Nanobody substitutions against the ribonuclease P protein component

The target is the ribonuclease P protein component from the Parcubacteria group.

Target sequence: MLSRQNRIGRKLFLAVLKKGKNFSSENIYIKIADRGKLNGGEALPSPGFAFVVSAKVAKKATERNKLKRQARAITKNVLKSVGRDVYALVFFKPSIKGKKYGEIKVELENLYKKAKII

Starting nanobody, with both chains numbered sequentially: QVQLVESGGGLVQAGGTLKLSCAASGSIDFLLNMAWYRQAPGKQRELVASIYFFGLTDYADSVKGRFTISKDNAENTLYLRMNSLKPEDTAVYYCKAEDLRGEGPKDYWGQGTQVTVSS

Folding the sequences together gives this model.
Amino acid sequence: MLSRQNRIGRKLFLAVLKKGKNFSSENIYIKIADRGKLNGGEALPSPGFAFVVSAKVAKKATERNKLKRQARAITKNVLKSVGRDVYALVFFKPSIKGKKYGEIKVELENLYKKAKII
Amino acid sequence: QVQLVESGGGLVQAGGTLKLSCAASGSIDFLLNMAWYRQAPGKQRELVASIYFFGLTDYADSVKGRFTISKDNAENTLYLRMNSLKPEDTAVYYCKAEDLRGEGPKDYWGQGTQVTVSS
Repeated sequence: MLSRQNRIGRKLFLAVLKKGKNFSSENIYIKIADRGKLNGGEALPSPGFAFVVSAKVAKKATERNKLKRQARAITKNVLKSVGRDVYALVFFKPSIKGKKYGEIKVELENLYKKAKII
Repeated sequence: QVQLVESGGGLVQAGGTLKLSCAASGSIDFLLNMAWYRQAPGKQRELVASIYFFGLTDYADSVKGRFTISKDNAENTLYLRMNSLKPEDTAVYYCKAEDLRGEGPKDYWGQGTQVTVSS
């Protein structure tokens, strides 16, 4: 699981949402900001991530939490490869429904590569 | 492709109310982030309000409590209800859609609607 120190809090979430650069794939959307572009403030030891699954993606909270846990596990496994000091918001699209862990893993890792954070 | 057409602008006295509409057409679905921007003469275009596909709304500090962004998914229409208008709100208002489908987000802009607030 991704450690607490790599999890984005509410205030920083909103800042990344407003100022972050967008990257999208078939089932996943991410928004990424470099730490320096968030008003130059000193950031926590990073990178930082937030994972968002809306009720439109999965009605049951258990299903939403499963997707979040899968995304956190995938991200933890590549955390050492993150070459940028970034904050990233990761959103699942409704089309993720029914995708297996291996499919999610490949897509999320490719999206991180497309965004040049790994 | 997404096409955006704004309407509802006009001349209003300070303290008044206007409701802007942005009709979205073309290849549209749930996966649009939408926003209202404005540009006053001689100024840069600035974000006014956003509504994200997952339901979150956000507002510029200058309009909080006075403006409300909303979206009617059945009508594919974005709204901006503007209460307690001030002369400083005078600008061309633009609708923006960020299409999240496929391999990358694509931005679409309307042509704008003029809002003029007289003292």

All structures and effects on binding described here are computed predictions, not measurements.

The first variant changes R to G at position 101, in the nanobody's CDR3, and comes out behind in the prediction. R101 only grazes target K93, yet with glycine there the complex cannot be modelled with confidence. So slight a contact hardly explains the loss, though glycine may leave the loop too flexible. The starting design remains the parent sequence.

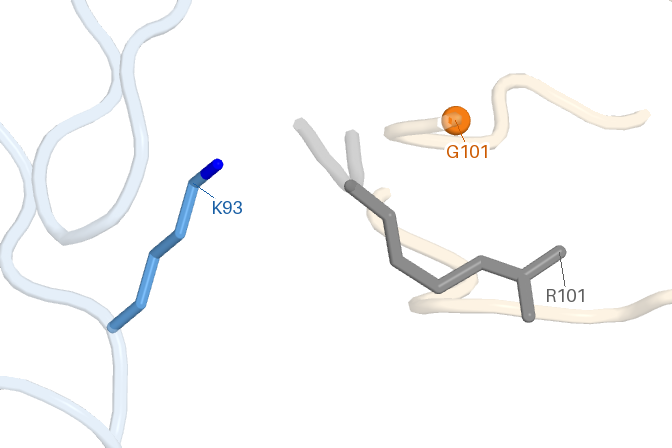
R to G at position 101, overlaid on the parent's pose near target K93, with the old residue in gray, the new in orange and the target in blue. Throughout, dashed lines are the polar contacts of just the one model drawn; the text goes by what most predictions agree on, which may be fewer bonds.

The next variant combines F to E at position 30, in CDR1, with G to Q at position 104, in CDR3. It scores above the parent sequence and replaces it. F30 lay against target K56 and P94, whereas E30 just brushes K56. Q104 keeps the glycine's marginal contact with target K114 but not with S24, and binder E103 now rests on target S25. An acidic residue may suit this lysine-rich surface, or glutamine may steady the loop, but the two effects cannot be separated.

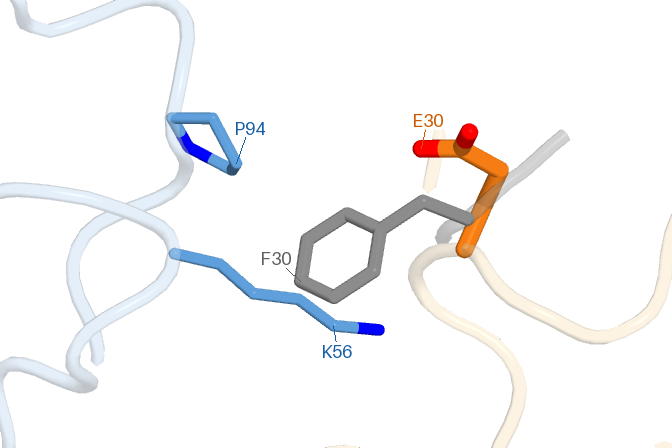
F to E at position 30, with target K56 and P94.

Changing E to M at position 98 and Q to Y at position 104 is predicted to destabilize the complex severely, so neither is kept. In the parent sequence, E98 of CDR3 hydrogen-bonds to target N22 and forms a salt bridge with target K31, while Q104 hardly reaches target K114. The variant has no reliable binding mode. Methionine cannot replace a carboxylate's polar interactions, which makes it the likelier cause, although the tyrosine may contribute.

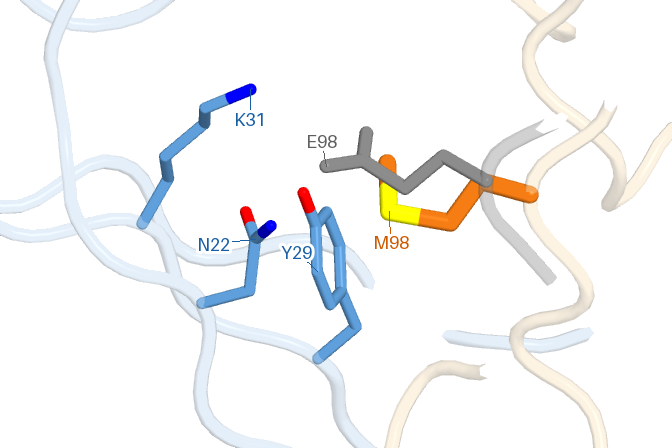
E to M at position 98, with target N22, Y29 and K31.

With R to S at position 101 and P to F at position 105, the nanobody comes out far behind in the prediction, and the parent sequence stands. P105 normally sits against target N22, F23 and S24, while R101 skims target K93. Neither replacement can be placed with confidence. Proline both fits this surface and restricts the backbone, so a bulky phenylalanine could disturb CDR3, but losing the arginine was already costly on its own.

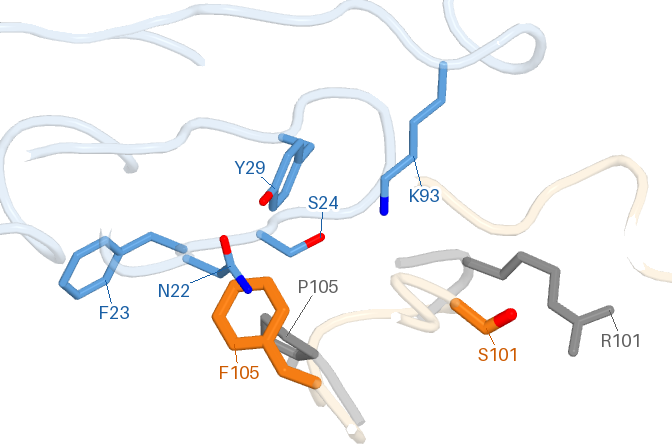
P to F at position 105 and R to S at position 101, with target N22, F23, S24, Y29 and K93.

A single substitution in CDR1, L to F at position 32, scores level with the parent sequence and is not adopted. L32 has no consistent contact with the target, whereas F32 reaches target L17, Y29, K31 and F91. Meanwhile binder L31 and the backbone of G102 let go of target K93, and binder E103 leaves target S25. The new packing seems to be offset by these losses.

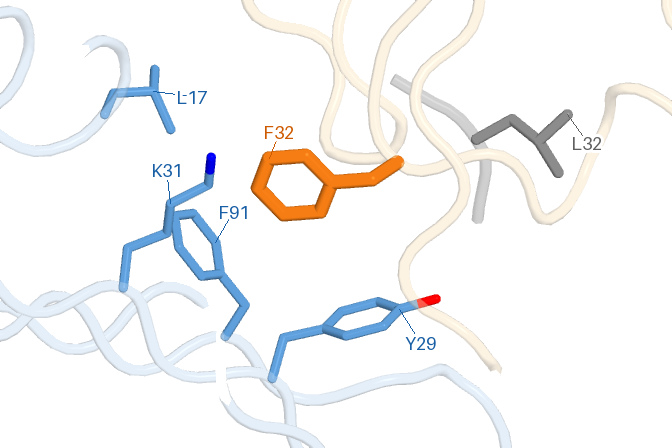
L to F at position 32, with target L17, Y29, K31 and F91.

Pairing L to W at position 31 with P to L at position 105 gives a variant that scores below the parent sequence and is set aside. W31 extends the leucine's contact with target K93 to F92 and P94, and L105 keeps target N22 and S24 while trading F23 for Y29. However, the salt bridge from binder E98 to target K31 disappears, as does the backbone hydrogen bond between binder E103 and target K114. Extra packing apparently fails to pay for these polar interactions, which the proline may help to position.

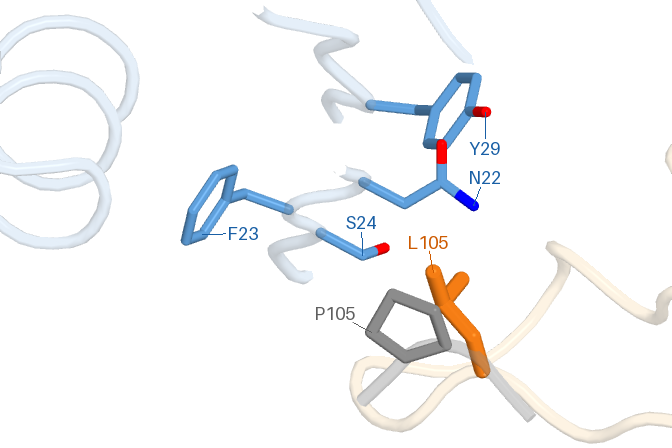
P to L at position 105, with target N22, F23, S24 and Y29.

In CDR2, F to M at position 53 is predicted to destabilize the complex, so the phenylalanine stays. Its ring lies on target Y29, whereas methionine settles on target F91. The neighbouring binder residue, F54, also changes partners, gaining target S54 and losing L17. A rigid ring at position 53 may hold this part of the loop in place better than a flexible chain does.

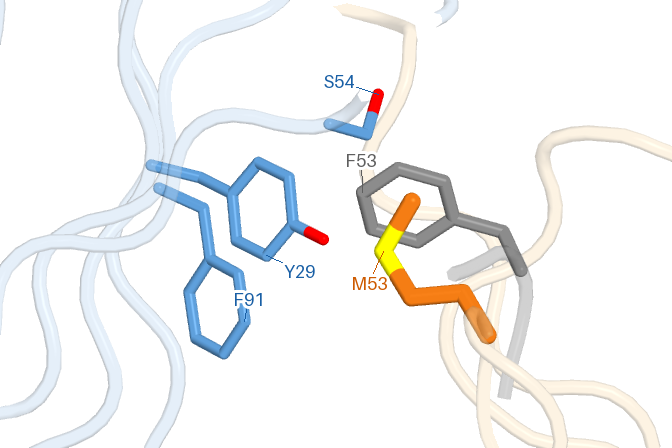
F to M at position 53, with target Y29, S54 and F91.

The variant with D to S at position 29 and Y to T at position 52 scores far below the parent sequence and is dropped. Binder D29, in CDR1, only just meets target K56, and binder Y52, in CDR2, leans on target L17. No dependable arrangement emerges once both are replaced. Threonine is probably too short to cover the leucine, and serine removes a negative charge near a lysine, so either could be responsible.

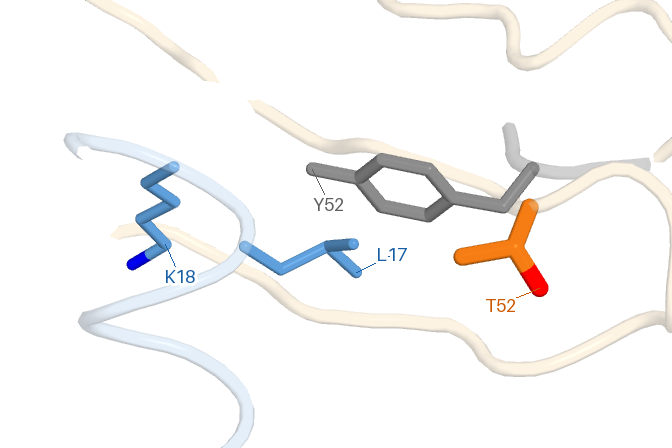
Y to T at position 52, with target L17 and K18.

Next come D to Y at position 58, in CDR2, and L to W at position 100, in CDR3. This variant comes out ahead in the prediction and becomes the parent sequence. Y58 gives up the aspartate's salt bridge to target K18 and lies against that lysine instead. W100 retains the leucine's packing on target Y29 and its backbone hydrogen bond to target K93, and adds packing against F91 and K93. Nearby, binder F53 moves from target Y29 to K56 and P94, binder L32 picks up target Y29, and binder L31 loses target K93. The broad indole plausibly fills this aromatic patch better, though neither substitution is tested alone.

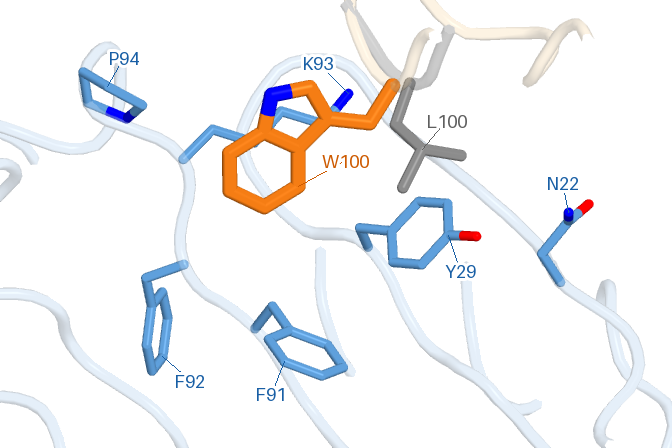
L to W at position 100, with target N22, Y29, F91, F92, K93 and P94.

On this new background, R to G at position 101 falls far behind in the prediction, and the arginine is retained. As before, it makes only glancing contact with target K93, and the glycine variant has no well-defined placement. The contacts do not account for this. One possibility is that glycine loosens the backbone beside binder W100.

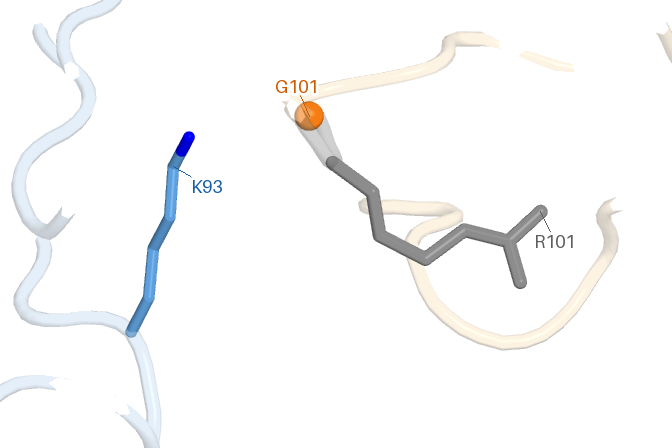
R to G at position 101, with target K93.

Substituting F to Y at position 53 leaves predicted binding essentially unchanged, and the parent sequence is kept. F53 now touches target S54, K56 and P94, and tyrosine preserves the contacts with K56 and P94. The ring seems to be the useful feature, with the hydroxyl tolerated but adding nothing evident.

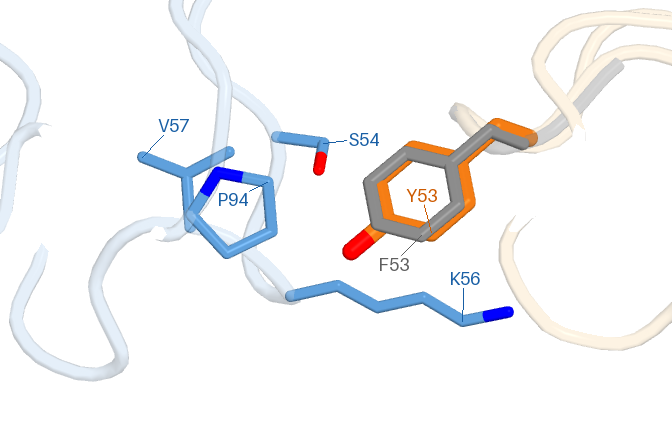
F to Y at position 53, with target S54, K56, V57 and P94.

The following variant returns to L to F at position 32. It is predicted to stabilize the complex substantially and takes over as the parent sequence. Where leucine touched only target Y29, phenylalanine spans target L17, Y29, K31 and F91. These are the same partners it had in the earlier, neutral variant, but this time nothing is lost elsewhere, and binder W100 gains target F92 and P94. The benefit thus depends on having Y58, W100 or both. W100 is the more plausible partner, since its ring and that of F32 share the surface around target Y29.

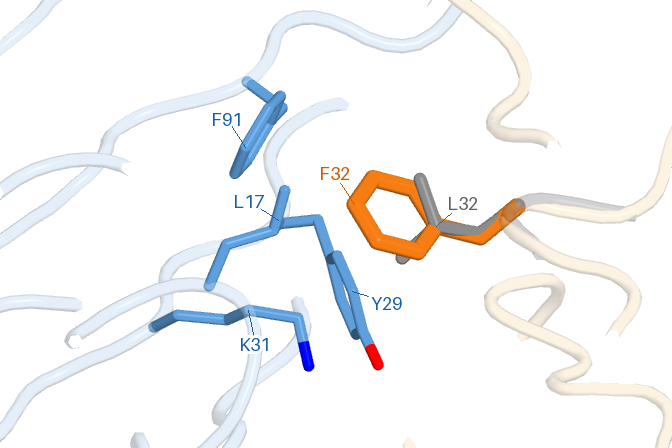
L to F at position 32, with target L17, Y29, K31 and F91.

Introducing F to Q at position 53 and F to R at position 54 puts the variant far behind in the prediction, so both rings stay. In the parent sequence, F53 covers target S54, K56 and P94, and F54 nestles among target F13, L17, V52 and F91. The polar pair yields no trustworthy model of the complex. Arginine looks particularly ill suited, as it would bring a charge into a hydrophobic patch on an already basic protein, but its effect is not isolated.

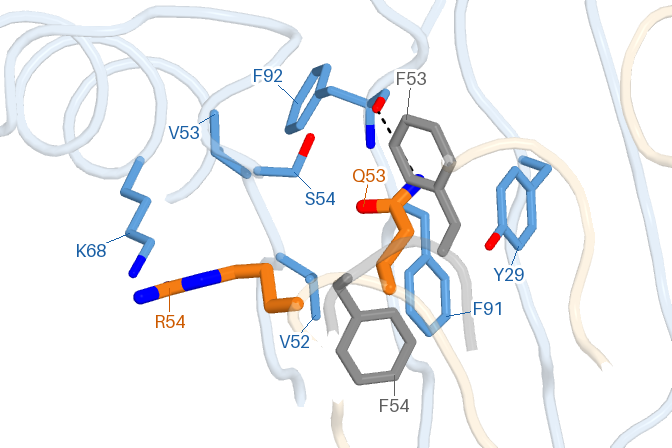
F to Q at position 53 and F to R at position 54, with target Y29, V52, V53, S54, K68, F91 and F92.

A variant carrying F to Y at position 32 and Y to T at position 52 scores far below the parent sequence and is discarded. Both original residues rest on target L17, with F32 also meeting target Y29, K31 and F91, and where their replacements would sit is uncertain. Threonine at position 52 has now appeared in two heavy losses, always with another substitution. That casts suspicion on it, although burying a hydroxyl at position 32 could also be costly.

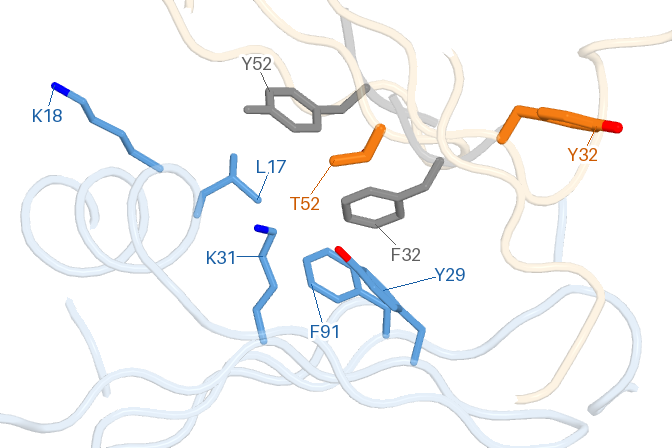
F to Y at position 32 and Y to T at position 52, with target L17, K18, Y29, K31 and F91.

With Y to W at position 52 and F to Y at position 53, the prediction comes out about even, and the parent sequence is unchanged. W52 spreads from target L17 onto L14 and K18, while Y53 contacts target F91 in place of S54, K56 and P94. Binder D29 gains a backbone hydrogen bond with target K56 and binder Y58 reaches target L14, but binder F54 loses target L17 and V52. The loop appears to accept other aromatics by redistributing its contacts, with no net gain.

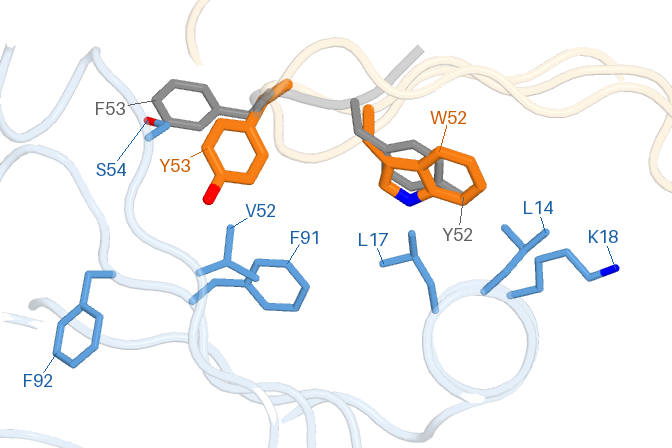
Y to W at position 52 and F to Y at position 53, with target L14, L17, K18, V52, S54, F91 and F92.

Combining F to Y at position 54 with R to L at position 101 is predicted to destabilize the complex greatly, and neither is carried forward. F54 occupies the patch formed by target F13, L17, V52 and F91, while R101 scarcely meets target K93. The variant's own contacts cannot be read reliably. A hydroxyl may be unwelcome in so nonpolar a site, but every variant lacking R101 has fallen behind, so the cause remains open.

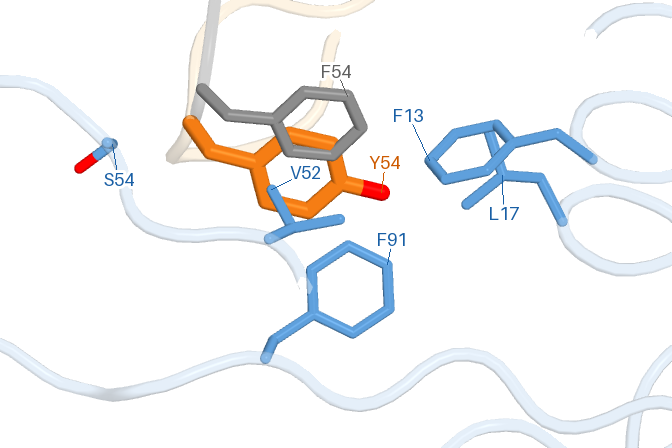
F to Y at position 54, with target F13, L17, V52, S54 and F91.

The best design overall carries F to E at position 30, L to F at position 32, D to Y at position 58, L to W at position 100 and G to Q at position 104. It comes out far ahead of the starting nanobody in the prediction, and its interface is modelled with confidence.

Final sequence: QVQLVESGGGLVQAGGTLKLSCAASGSIDELFNMAWYRQAPGKQRELVASIYFFGLTYYADSVKGRFTISKDNAENTLYLRMNSLKPEDTAVYYCKAEDWRGEQPKDYWGQGTQVTVSS

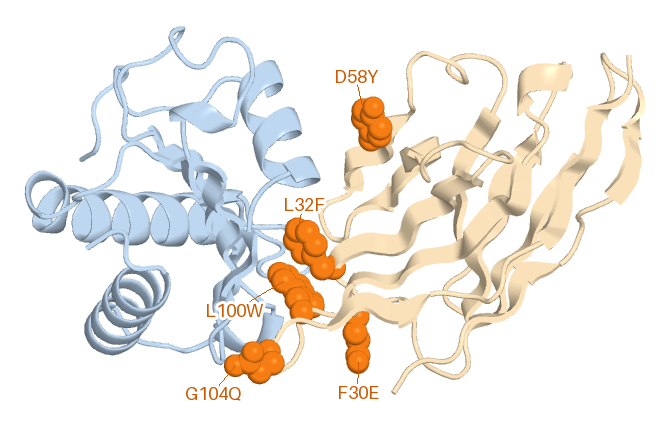
The whole final complex, with the target in pale blue, the nanobody in pale orange and the side chains that differ from the start as orange spheres.

Against this target, the predictions favor aromatic side chains covering the surface around target L17, Y29 and F91. On the binder, that means phenylalanine at position 32 in the company of tryptophan at 100, which extends to target F92, K93 and P94, and tyrosine at 58, which both lies against target K18 and hydrogen-bonds to it. Phenylalanine at position 54 suits the nonpolar patch by target F13 and V52. Binder positions 52 and 53 allow some choice of ring, with tyrosine or tryptophan at the former and phenylalanine or tyrosine at the latter.

Around this core, the predictions favor acidic residues facing lysines, with binder E98 paired to target K31 and binder D29 to target K56. E98 also hydrogen-bonds to target N22 and Y29. CDR3 fares best with R101 and P105 left in place, perhaps because they support the backbone hydrogen bonds from binder W100, G102 and E103 to target S24, K93 and K114. The clearest things to avoid are glycine at position 101 and methionine at 53. On the weaker evidence of paired substitutions, the predictions also disfavor losing the carboxylate at 98, shortening 52 to threonine, replacing the rings at 53 and 54 with polar chains, and adding a hydroxyl at 32 or 54.